The target was a serine/threonine protein phosphatase from Clostridia.

Target sequence: MLYLISDIHGNLLEFKQILKKIEFDGEKDNLIIMGDILDRGPDGIALLRYVKPYILDNSMELLLGNHELFAVMYLNGVLGEKNTDRVLDERTWTAFGGGDTLKSIKNMTAFEKKNLLSFLEHLPIYSEISSRYLGNVIVTHTGIDCNNYVMNADGTINVKSSIKKAFENNIYSYMVGMDLHQVPKKDKERFDQFIIVGHVPCFRLNKDMSNKFYRTDYYMDIDAGAGHMEQGGTLGCYCVTTDEEIYL

Starting nanobody (VHH), numbered sequentially along its chain: QVQLVESGGGMVQPGGSLRLSCAASGFDIEYHPMSWVRRAPGKGPEWVSTITPIGSSTSYADSVKGRFTISRDNAKNTLYLQMNSLKPEDTALYYCTAKVKPTLLRREEGGTYWGQGTQVTVSS

A model of the two together, with the target as the first chain:
Amino acid sequence: MLYLISDIHGNLLEFKQILKKIEFDGEKDNLIIMGDILDRGPDGIALLRYVKPYILDNSMELLLGNHELFAVMYLNGVLGEKNTDRVLDERTWTAFGGGDTLKSIKNMTAFEKKNLLSFLEHLPIYSEISSRYLGNVIVTHTGIDCNNYVMNADGTINVKSSIKKAFENNIYSYMVGMDLHQVPKKDKERFDQFIIVGHVPCFRLNKDMSNKFYRTDYYMDIDAGAGHMEQGGTLGCYCVTTDEEIYL
Amino acid sequence: QVQLVESGGGMVQPGGSLRLSCAASGFDIEYHPMSWVRRAPGKGPEWVSTITPIGSSTSYADSVKGRFTISRDNAKNTLYLQMNSLKPEDTALYYCTAKVKPTLLRREEGGTYWGQGTQVTVSS
């Protein structure tokens, strides 16, 4: 089975509960974690350590989210690295929900911090999958914005190349700002791939404010709001193989 | 800038051994599963073996199990294939491959990368 989970936000207990519920087996199943594994919840670094063996065993993949980018910007600053043109201080990152992640990082040696930085800098920004229900699908944290289209010769929008262009143009604005949900329908109709994203909790998209995955003809959001459990959010899992939605 | 360069091929008699190497540059293999693929005369590509990013798990095609061993040295950015008990059926052009995706460090469009291949010929 191929599973997708997004925006776990340091909720290690809930992550283990949903893995148990789907009976995840790293020898025959695959999971893509669609970014924002860190921050807000209490156990971001512990959760990262929990999934790292599965990533290194190729049964799981972790994509870059904006909260992983925040960790990179912080680590560049404290380690004196010049790999990005922006740094992030503790106060600002704490305001974005990084307080518990910072506590864990502060307990690390310089060597451990450098290893964490390297790991986060190597996270892919998307993954491409096939679905018998959705066709060819690109999975990414934030999606596409309307200012960075790359067009195919047939007049469709090249979704993969458009994501890459947005990322190259301004990674910080792309990862934290503009989102797929504001793209006009006339443009969404021209996407050459179906898009699955997280980043924006579904209760902010659904008219009934439920945590149910937000489905359209052209894209889906699967952030069930685990980073906002005090607002009624939960952890969701999408099974690509069966089209099944699983909620805690 | 992503390059994979295979070496260590040659001519060997049945029952012999060879060790193939694949030197990678332009990305860190530590973060990627790596594979060997071969192309025998008159056949399409055949998957041979895959190894996980840190070598915790390996997998092999049934035709090579017990005879071939995939390994990696991440400090040297190099992939290996130890081939023992070689058979004429193992005669092929051997490639190493990796699928590379855009990251914070590598922003170019990703793809599946192949080396030039190294020829292995098993004949008496």

Every structure and outcome here was predicted by computation, and none was checked by experiment.

## Variant 1: I54S and L105K

The binder's I54, in CDR2, rested against target L56, while L105, in CDR3, lay against target E121 and H122. Together, I54S and L105K were predicted to boost binding, and both were carried forward.

S54 hydrogen-bonded to the backbone of target L56 through its side chain and its own backbone. K105 kept the leucine's contacts and added a salt bridge and a backbone hydrogen bond to target E121. Both sites probably offered polar partners that the hydrophobic residues had left unused, though neither edit could be credited alone.

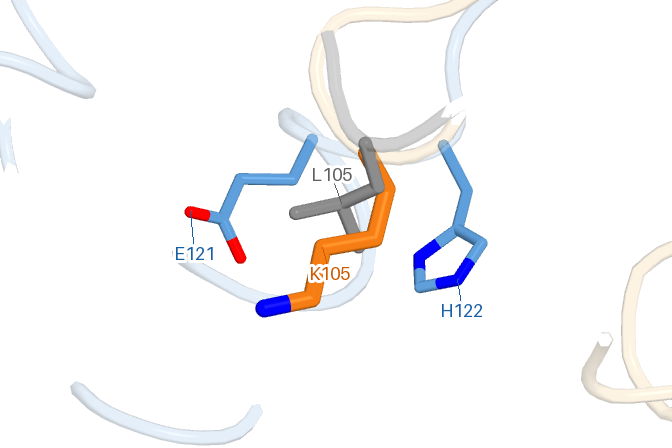
L105K beside target E121 and H122, with the old side chain gray, the new one orange and target residues blue. Throughout, dashed lines are the polar contacts of just the one model drawn; only those that persist from model to model count as bonds in the text.

## Variant 2: P53I and S54I

Binder P53 touched target L56, to which S54 was hydrogen-bonded. Making both isoleucine was predicted to diminish binding relative to the best design so far, and the edits were dropped.

I53 only grazed target I55 and L56, and I54 touched L56 without the hydrogen bonds. Although binder T52 gained a bond to that backbone, losing the serine's bonds or the proline's rigidity may have mattered more.

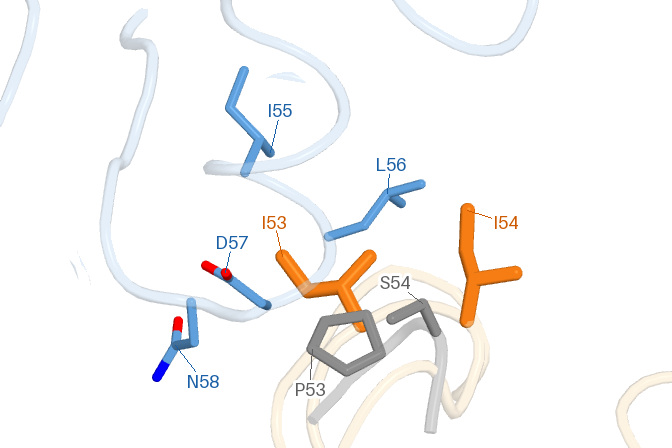
P53I and S54I near target I55, L56, D57 and N58.

## Variant 3: P102V and T103V

In CDR3, P102 lay against target I125 and Y126, pairing its backbone with that of I125. Binder T103 touched target H122 and L123 and hydrogen-bonded to the E121 backbone. Valine at both positions was predicted to be damaging and was not kept.

The valines preserved most contacts, but V103 had no hydroxyl for target E121, and binder K101 lost its hydrogen bond to target S127. Those losses, or a loop loosened by removing proline, could explain the result.

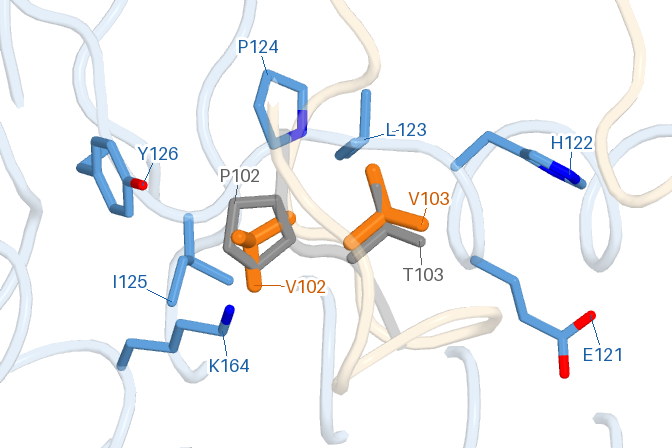
P102V and T103V along target E121 to Y126, with K164.

## Variant 4: R107L

R107, in CDR3, leaned on target F167. Leucine was predicted to be tolerated, with binding about unchanged, so the best design so far retained arginine.

L107 touched target F167 and K164, while other CDR3 contacts came and went. The position seemed to need a nonpolar surface more than a charge.

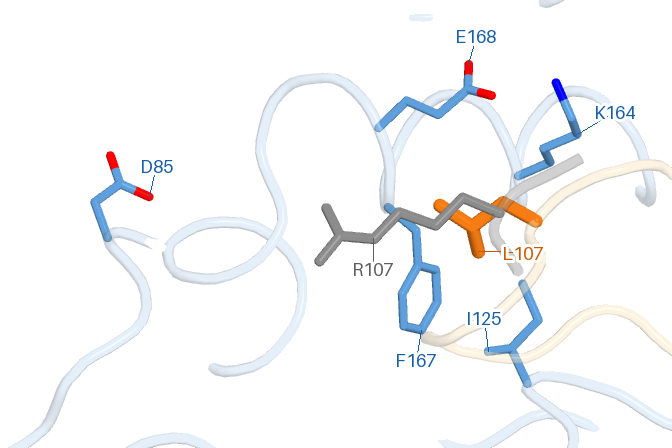
R107L near target K164, F167 and E168.

## Variant 5: K101F

K101, in CDR3, formed a salt bridge with target E61, hydrogen-bonded to S127 and touched P124. The prediction for phenylalanine was diminished binding, and lysine stayed.

The ring settled against target P124 and Y126 but could make neither polar interaction. Extra nonpolar contact apparently did not repay that loss.

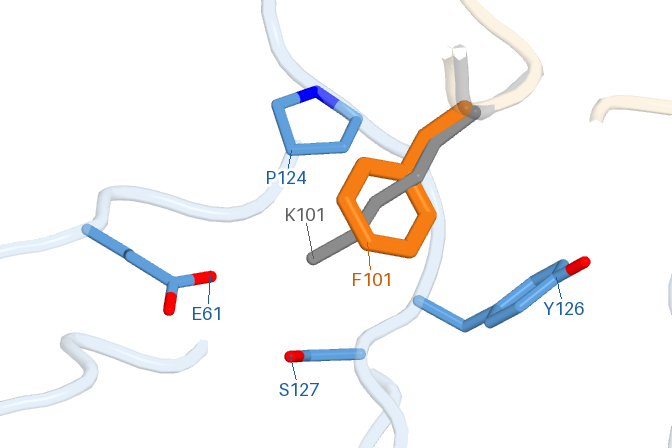
K101F among target E61, P124, Y126 and S127.

## Variant 6: Y31V

In CDR1, Y31 hydrogen-bonded to target S118 and lay against F119 and H122. Y31V was predicted to be severely damaging and was discarded.

V31 reached only target H122, and the salt bridge from binder K105 to target E121 also disappeared. Valine was probably too short to cover this helical surface, and it lacked a hydroxyl.

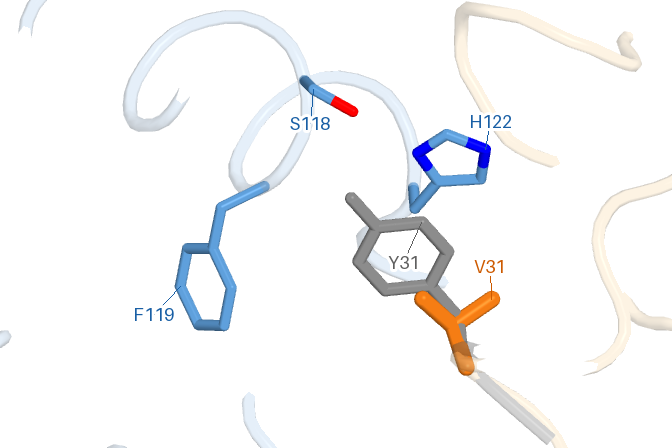
Y31V facing target S118, F119 and H122.

## Variant 7: Y31T

The same tyrosine, with its contacts to target S118, F119 and H122, next became threonine. This was predicted to diminish binding greatly, so Y31 remained.

T31 made no lasting contact with the target. A hydroxyl alone seemed insufficient, probably because tyrosine's ring supplied both reach and a broad contact surface.

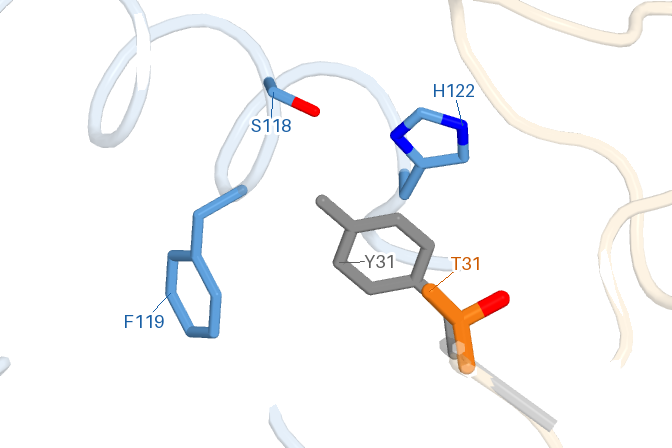
Y31T facing target S118, F119 and H122.

## Variant 8: L104E

L104, in CDR3, nestled among target L64, L69, V72, E121, F167 and I171, with a backbone hydrogen bond to E121. Glutamate was predicted to be highly damaging and was rejected.

The variant could not be placed reliably on the target, leaving its contacts unknown. Burying a negative charge in a largely hydrophobic pocket, beside target E121, was the likely problem.

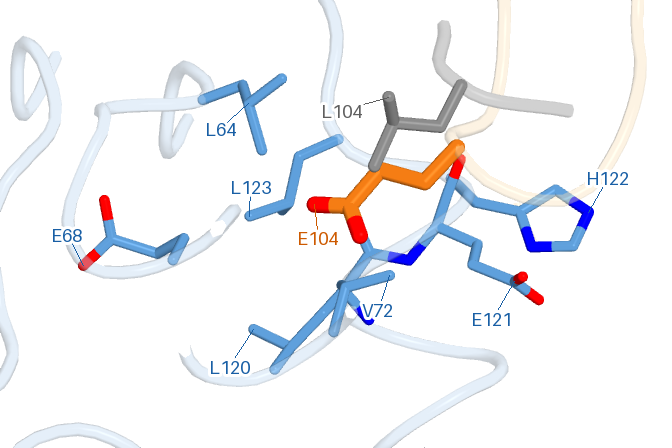
L104E laid onto the earlier design's pose, near target L64, E68, V72 and E121.

## Variant 9: T52S

T52, in CDR2, touched target D57. Trimming it to serine was predicted to be advantageous, and this variant became the best design so far.

S52 touched the same residue, so the contacts did not explain the gain.

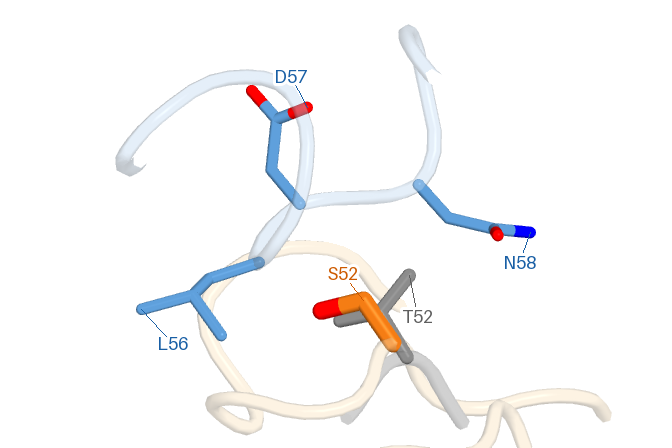
T52S beside target L56, D57 and N58.

## Variant 10: P102R and T103E

Binder P102 sat against target I125 and Y126, and T103 against H122, L123 and the E121 backbone. Replacing them with arginine and glutamate was predicted to diminish binding sharply, and neither edit was kept.

No dependable bound arrangement emerged. Long, charged side chains may have fitted poorly where the loop ran so close to the target's backbone.

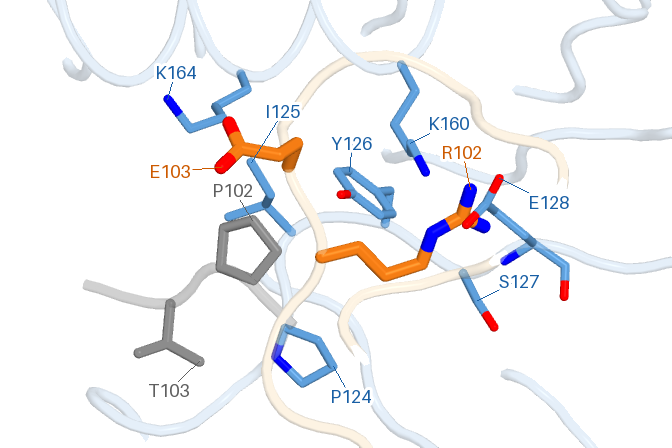
P102R and T103E laid onto the earlier design's pose, near target P124 to E128, K160 and K164.

## Variant 11: S52D and S54R

Binder S52 contacted target D57, and S54 hydrogen-bonded to target L56. In combination, S52D and S54R were predicted to be very damaging, so both serines stayed.

D52 still touched target D57, bringing like charges together. R54 kept the backbone pairing with target L56 but lost the side-chain hydrogen bond. Repulsion, the missing bond or added bulk could each have contributed.

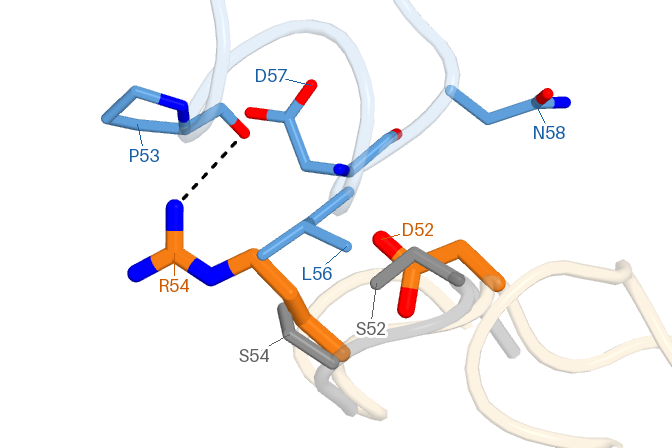
S52D and S54R near the target's P53, L56, D57 and N58.

## Variant 12: D28G and E109I

D28, in CDR1, hydrogen-bonded to target H122, while E109, in CDR3, bonded to target S161 and touched K164. D28G with E109I was predicted to be roughly neutral, and the best design so far stood.

G28 made no persistent contact, and I109 merely brushed target K164. The lost bonds may have been dispensable, or offset by new contacts such as a hydrogen bond from the backbone of binder E108 to target K164.

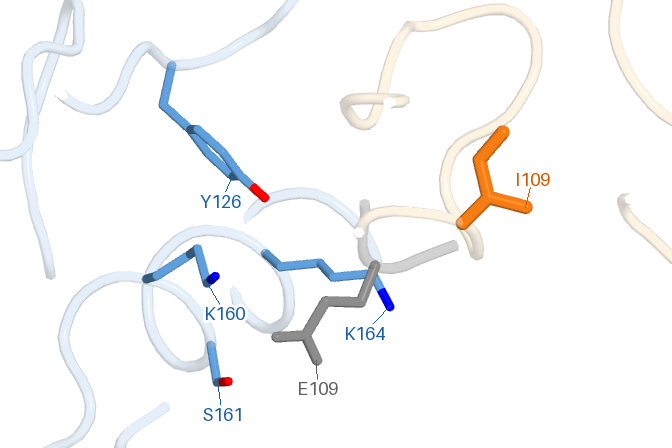
E109I near target Y126, K160, S161 and K164.

## Variant 13: S57R and V100L

The binder's S57, in CDR2, only skimmed the target's D57, and V100, in CDR3, had no consistent target contact. S57R with V100L was predicted to boost binding, and both joined the best design so far.

R57 formed a salt bridge with target D57, hydrogen-bonded to the G26 backbone and touched E27, while binder R107 lost a salt bridge to target D85. A long, positive side chain plausibly suited the acidic patch. L100 stayed off the target, but an indirect contribution could not be excluded.

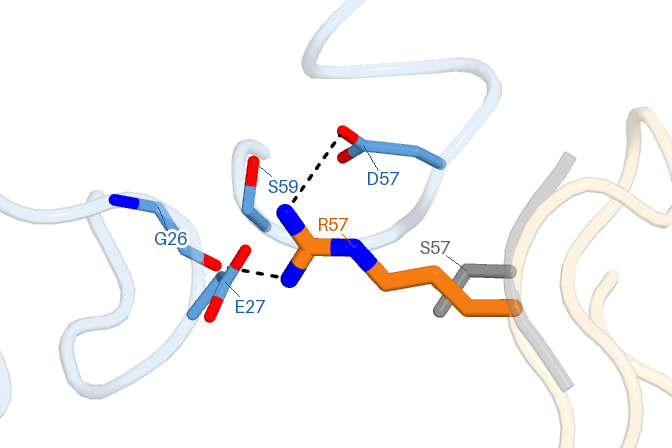
S57R among target G26, E27, D57 and S59.

## Variant 14: L104R and R107I

Binder L104 filled the target's hydrophobic pocket, and R107 rested on target F167. Pairing L104R with R107I was predicted to be damaging, and the edits were dropped.

R104 formed salt bridges with target D85 and E121 but lost V72, F167 and the backbone bond to E121. I107 touched target K164, F167 and E168. Since leucine had been tolerated at 107, the charge at 104 was the likelier cause, though it was not tested alone.

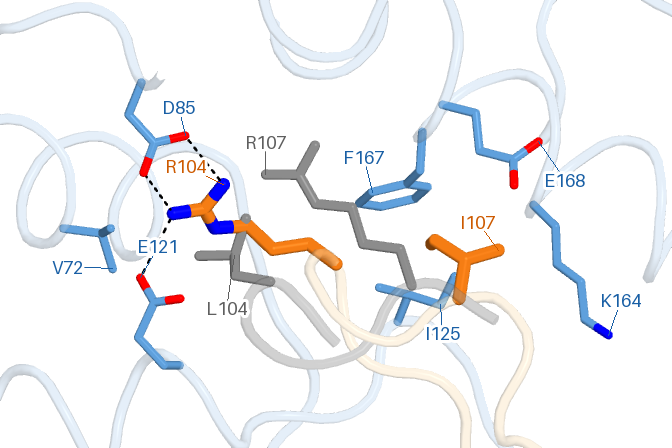
L104R and R107I near target V72, D85, E121, K164, F167 and E168.

## The resulting design

Variant 13 was the best overall, carrying T52S, I54S, S57R, V100L and L105K. These edits together were predicted to boost binding greatly over the start, and the interface was modelled with confidence.

Final sequence: QVQLVESGGGMVQPGGSLRLSCAASGFDIEYHPMSWVRRAPGKGPEWVSTISPSGSRTSYADSVKGRFTISRDNAKNTLYLQMNSLKPEDTALYYCTAKLKPTLKRREEGGTYWGQGTQVTVSS

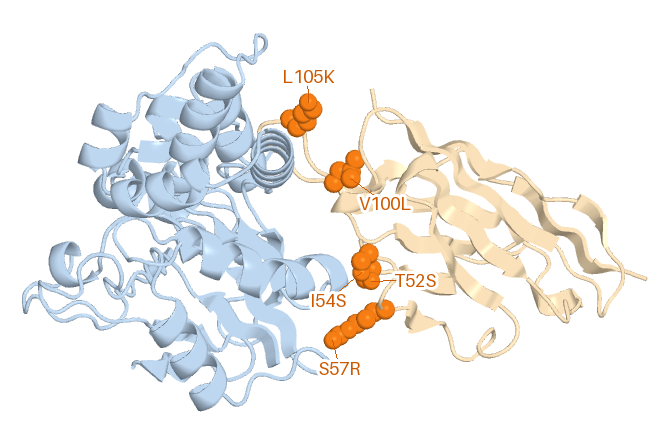
The final complex, with the target pale blue, the binder pale orange and side chains that differ from the start as orange spheres.

## What this target wanted

The predictions favored a binder anchored by tyrosine at 31, spanning target S118, F119 and H122, and leucine at 104, in the hydrophobic pocket. They also favored lysine at 101 for target E61 and S127, and the P102 and T103 pair along the target's backbone. In CDR2 they preferred small serines at 52 and 54 around P53. Positive residues at 57 and 105, facing target D57 and E121, accompanied predicted gains, although each arrived with another edit.

Binder positions 28, 107 and 109 appeared more forgiving. The predictions disfavored short side chains at 31, charge at 104, phenylalanine at 101, charged replacements at 102 and 103 together, and an acid at 52 combined with arginine at 54.